Side-chain changes in a minibinder modelled against a cadmium efflux accessory protein

The starting design is a minibinder of 87 residues that rests its second helix and fourth strand against the target, a cadmium efflux system accessory family protein from Gemella (possibly a single domain of it). All structures and effects described here are computed, and none has been confirmed by experiment.

Target sequence: MNLEERDKVYNFLNLIADKRRIDIIYLIMKKRLCVQDIAEIINETVANTSYHLQQLKKGNIVKVEKEGKEVFYSLSDKHVYEILENVLEHISHK

Starting design: SEDDERFVSKLRELMAKGLKETKVTWRGVDITITLENGRLSFTNMDKLASMVDFDDIVELITDVINEFGFEANGDAKDGVAWFDLYQ

The binder's helix lays Phe54, Val58 and Thr62 along the target helix that bears Ala47, Tyr51 and Gln54, while its Asp56, Glu59 and Asp63 pair with target lysines. The binder's strand hydrogen-bonds through its backbone to target Thr45, Asn48 and Tyr51. Each variant is made from the running best, initially this design, and compared with it. All changes are to binder residues.

(1) The change p.Asn73Asp, in the fourth strand, is predicted to impair binding. Asn73 hydrogen-bonds to target Arg20, whereas the variant has no reliable placement on the target. A carboxylate might seem a natural partner for arginine, but this short one may be poorly positioned to profit from the charge.

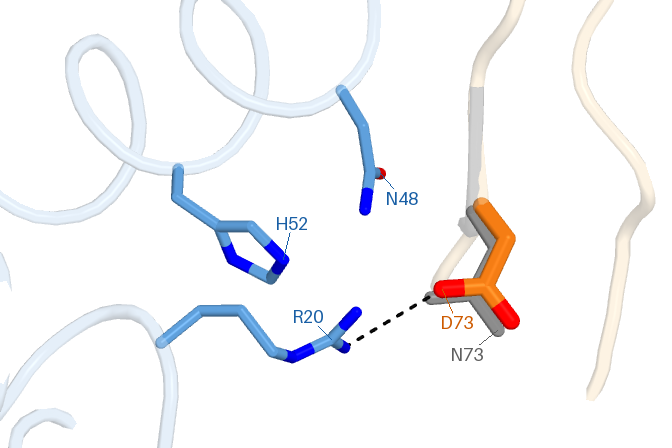
The change p.Asn73Asp near target Arg20, Asn48 and His52, with the old side chain in gray, the new in orange and target residues in blue. Each close-up shows one of several predicted models, with close polar atoms joined by dashes; the description keeps to bonds found in a majority of the models.

(2) With p.Val58Ile, in the second helix, predicted affinity is lower. Val58 lies against target Ser50 and Tyr51, and the isoleucine complex cannot be modelled with confidence. Since only one carbon is added, the space here is probably tight.

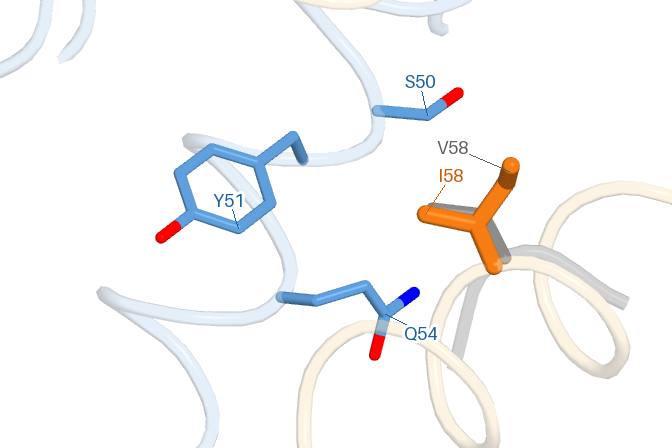
The change p.Val58Ile beside target Ser50, Tyr51 and Gln54.

(3) The variant p.Thr62Glu is predicted to bind far worse. Thr62, a helical turn further along, nestles against target Tyr51 and Gln54. No dependable complex emerges with glutamate, which may be too long, or costly to bury.

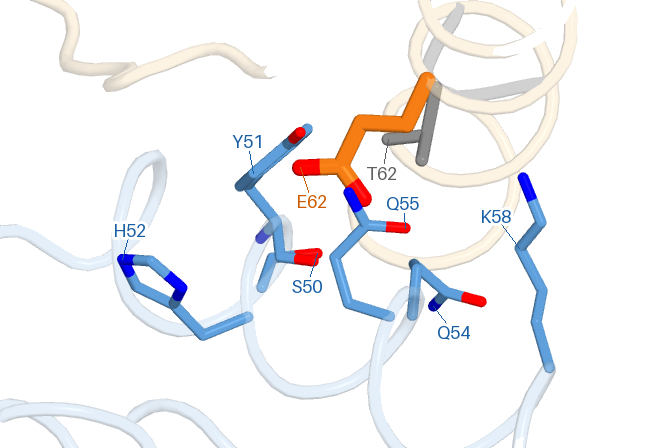
The change p.Thr62Glu, laid onto the earlier pose, near target Tyr51, Gln54, Gln55 and Lys58.

(4) Predicted affinity is much lower with p.Glu71Tyr. This strand position forms a salt bridge with target Arg21, which a neutral aromatic ring cannot reproduce. The variant's position on the target is uncertain, so the lost charge is a plausible cause but an unproven one.

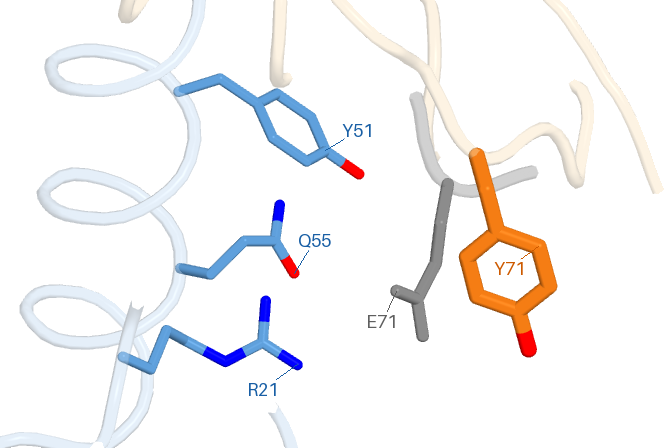
The change p.Glu71Tyr near target Arg21, Tyr51 and Gln55.

(5) The change p.Asn66Lys is predicted to impair binding severely. From the binder's helix, Asn66 hydrogen-bonds to target Gln55 and Lys58. The variant yields no trustworthy arrangement, perhaps because lysine cannot accept hydrogen bonds and brings a positive charge towards that of target Lys58.

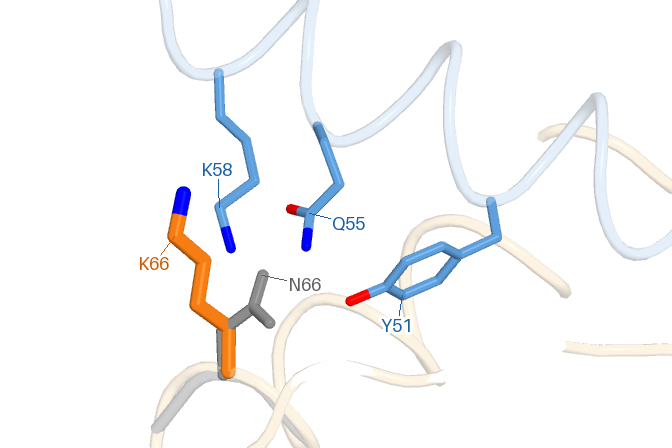
The change p.Asn66Lys, laid onto the earlier pose, near target Tyr51, Gln55 and Lys58.

(6) With p.Thr62Leu, the design is predicted to bind much worse. Threonine's fit against target Tyr51 and Gln54 again gives way to an unresolved complex. As both a charged and a hydrophobic replacement fare badly, their greater size or the missing hydroxyl is a likelier explanation than charge alone.

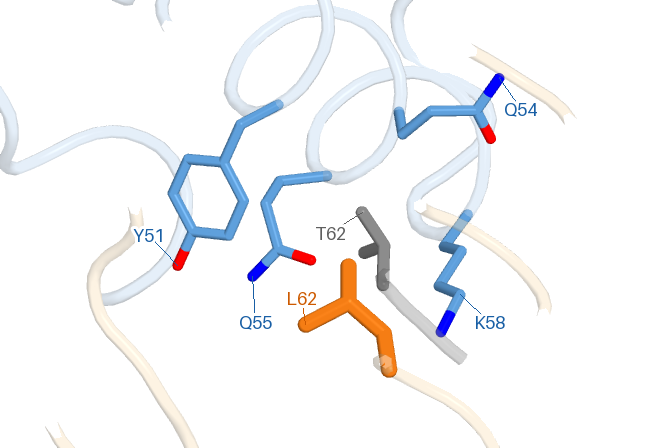
The change p.Thr62Leu among target Tyr51, Gln54, Gln55 and Lys58.

(7) For p.Glu71Ser, predicted affinity is lower. Serine is too short and lacks the charge to maintain the salt bridge to target Arg21, and the variant is not docked convincingly. Taken with the tyrosine variant, this suggests that the acid matters in the starting design.

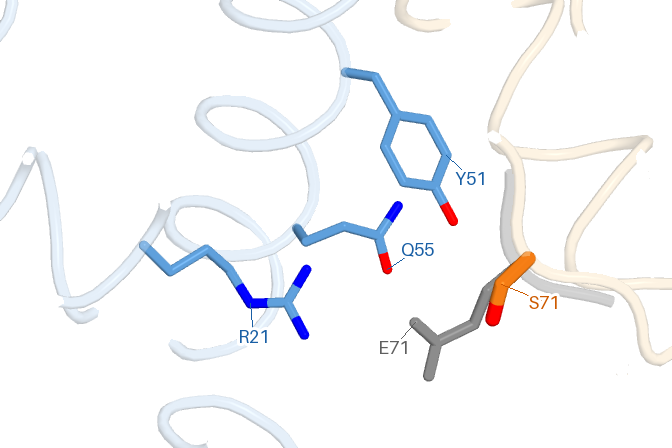
The change p.Glu71Ser near target Arg21, Tyr51 and Gln55.

(8) The variant p.Phe54Pro is predicted to bind far worse. Phe54 covers target Val46 and Ala47, and with proline no binding mode is well defined. Proline removes the ring and a backbone hydrogen-bond donor, so the cause could be lost hydrophobic contact, a disturbed helix or both.

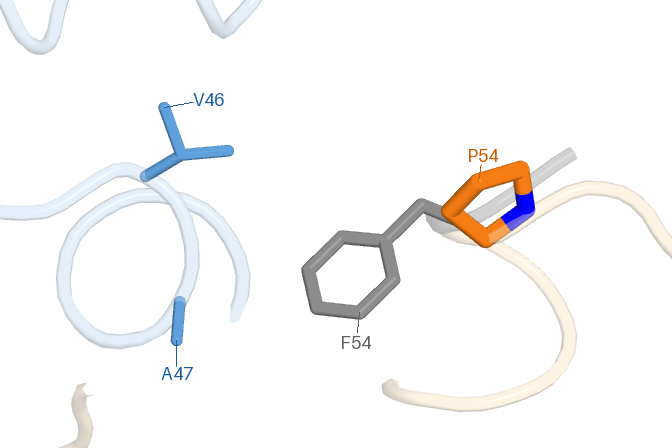
The change p.Phe54Pro facing target Val46 and Ala47.

(9) With p.Phe70Tyr, predicted affinity is essentially unchanged. Either ring at this loop position only grazes target Tyr51, so the added hydroxyl apparently has little to act on. The starting design remains the running best.

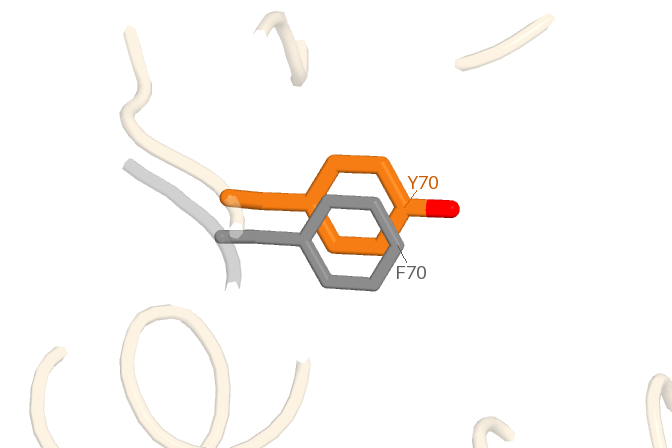
The change p.Phe70Tyr, with no target residue close enough to be drawn.

(10) The change p.Gly74Ala is predicted to improve binding and enters the running best. Alanine keeps the strand's backbone hydrogen bonds to target Thr45 and Asn48, adds a main-chain bond with Asn48 and meets target Ala47. Its methyl group probably fills a small gap and may steady the strand. Binder Thr62 also reaches target Gln55, although a few contacts lapse, including those of binder Phe54 with target Val46 and binder Asn66 with target Lys58.

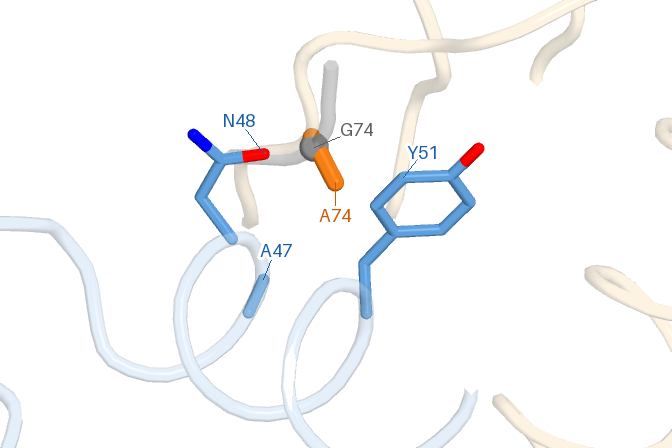
The change p.Gly74Ala beside target Ala47, Asn48 and Tyr51.

(11) Predicted affinity is much lower with p.Asp55Val. From the helix, Asp55 hydrogen-bonds to target Ser50 and Tyr73, which a valine side chain cannot do, and the variant finds no secure placement. The design as it stands seems to depend on those bonds.

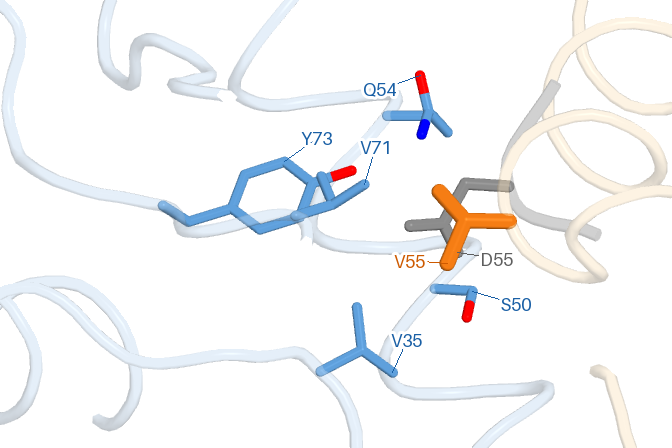
The change p.Asp55Val among target Val35, Ser50, Gln54, Val71 and Tyr73.

(12) The variant p.Glu59Gly is predicted to bind about as well as the running best and is not kept. Glu59 rests on target Gln54 and forms a salt bridge with target Lys57, whereas glycine merely brushes Gln54. The bridge may contribute little, or its loss may be offset as binder Asn66 regains its bond to target Lys58.

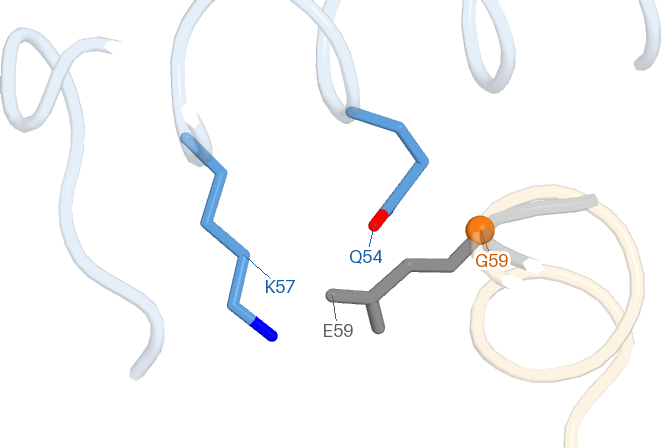
The change p.Glu59Gly near target Gln54 and Lys57.

(13) The change p.Val52Ala is predicted to improve binding greatly, and the variant becomes the running best. Val52, early in the helix, has no lasting contact with the target, but alanine lies against target Lys69 and shares a main-chain hydrogen bond with it. Binder Ser50 also meets that lysine, and binder Met51 gains target Val35 and Gln36. The smaller, helix-favoring residue probably lets this segment settle closer, outweighing losses that include the salt bridge from binder Asp53 to target Lys66 and the added main-chain bond of binder Ala74.

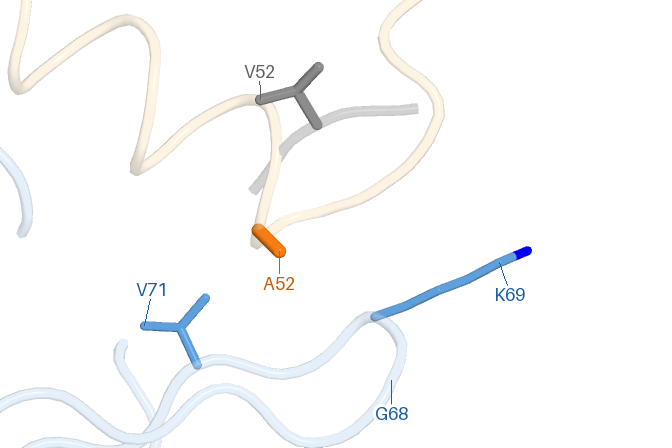
The change p.Val52Ala, with the old binder laid onto the new pose, near target Gly68, Lys69 and Val71.

(14) With p.Met51Phe, predicted affinity hardly moves, and methionine stays. The ring retains methionine's contacts with target Val35, Gln36 and Val46 and extends to target Val71. However, binder Ser50 loses touch with target Lys69 and binder Ala52 gives up its main-chain bond there, so gains and losses may cancel.

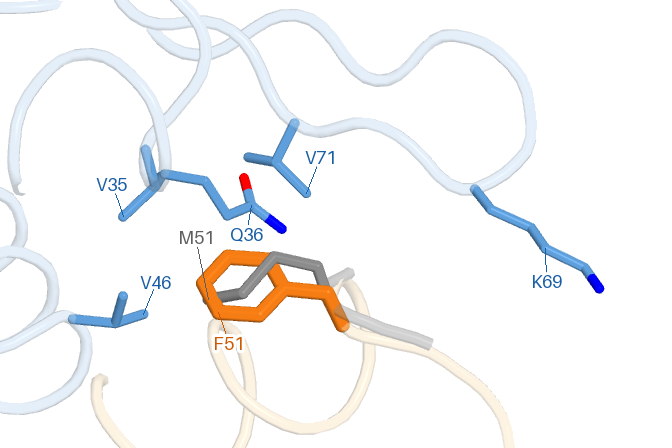
The change p.Met51Phe among target Val35, Gln36, Val46, Lys69 and Val71.

(15) Together, p.Asp55Val and p.Asn73Glu are predicted to improve binding, and both join the running best. Val55 surrenders aspartate's side-chain hydrogen bonds to target Ser50, Gln54 and Tyr73, but keeps a backbone bond to Gln54 and contact with target Val71. Glu73 turns the hydrogen bond to target Arg20 into a salt bridge and also bonds to target Asn48, despite the like charge of target Glu44 nearby. Its extra length may allow what aspartate could not achieve in variant 1. Neither change can be credited alone, and the tolerance of valine, in contrast to variant 11, could reflect either Glu73 or the intervening p.Val52Ala.

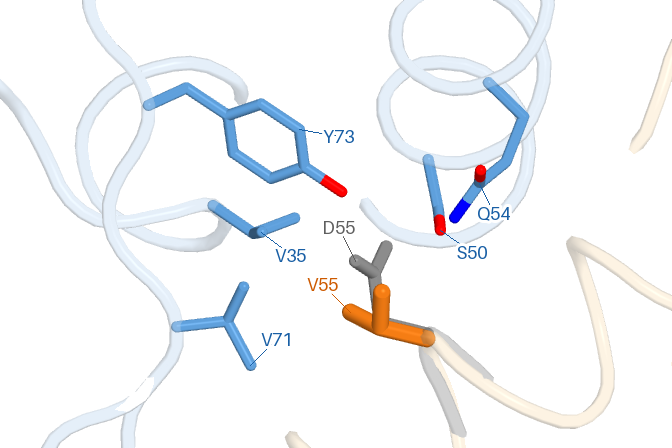
The change p.Asp55Val among target Val35, Ser50, Gln54, Val71 and Tyr73.

(16) The variant p.Val58Glu is predicted to bind far worse. Glutamate preserves valine's contacts with target Ser50 and Tyr51 and adds hydrogen bonds to Ser50 and the backbone of Tyr51. Yet binder Thr62 parts from target Gln55, and binder Phe83 from target Tyr51. As with isoleucine, a larger side chain probably crowds the site, here with the added cost of burying a charge.

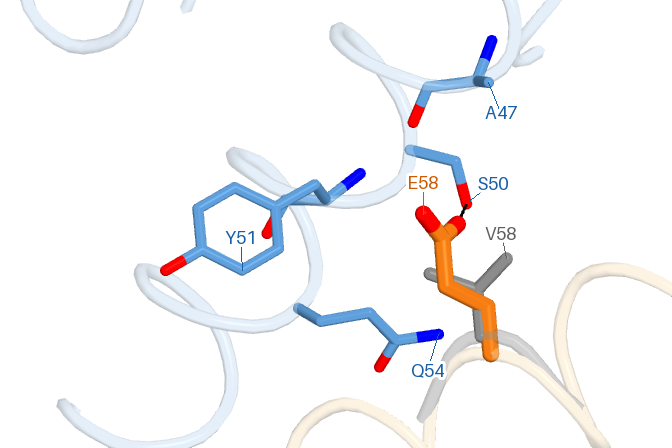
The change p.Val58Glu beside target Ala47, Ser50, Tyr51 and Gln54.

The best design overall is variant 15, which carries p.Val52Ala, p.Asp55Val, p.Asn73Glu and p.Gly74Ala. Its interface is modelled with confidence, and its predicted affinity is much higher than that of the starting design.

Final design: SEDDERFVSKLRELMAKGLKETKVTWRGVDITITLENGRLSFTNMDKLASMADFVDIVELITDVINEFGFEAEADAKDGVAWFDLYQ

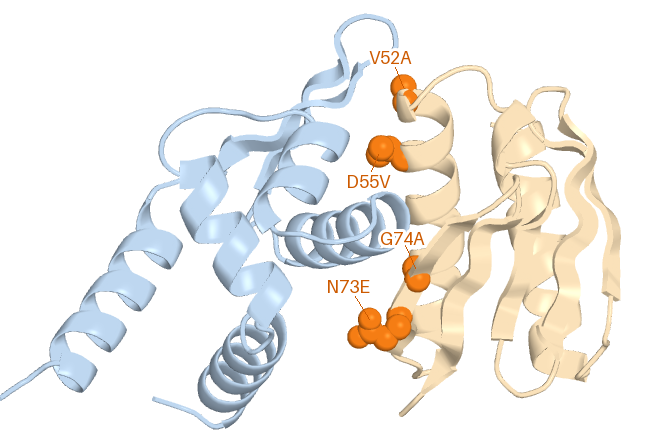
The final complex, with the target in pale blue, the binder in pale orange and side chains that differ from the start as orange spheres.

The predictions favor a close fit along the target helix from Val46 to Lys58, centered on Tyr51. On the binder, they prefer compact Val58 and Thr62 to every larger replacement tried, and Phe54 to proline opposite target Ala47. Alanine suits binder position 52, where the backbone approaches target Lys69, and position 74, beside target Ala47 and Asn48. Binder position 51 accepts either methionine or phenylalanine, while positions 59 and 70 tolerate the changes tried.

Around this core, the predictions favor acidic or neutral polar groups facing the target's basic residues. These include binder Asn66 near target Gln55 and Lys58, and binder Glu71, which pairs with target Arg21 at the start, although it is not among the final contacts. Binder Glu73, facing target Arg20, and Val55 are supported only as a pair in the presence of Ala52 and Ala74. The changes to avoid, on this computed evidence, are added bulk or charge at binder positions 58 and 62, proline at 54, lysine at 66, aspartate at 73, loss of the acid at 71, and valine at 55 without its accompanying changes.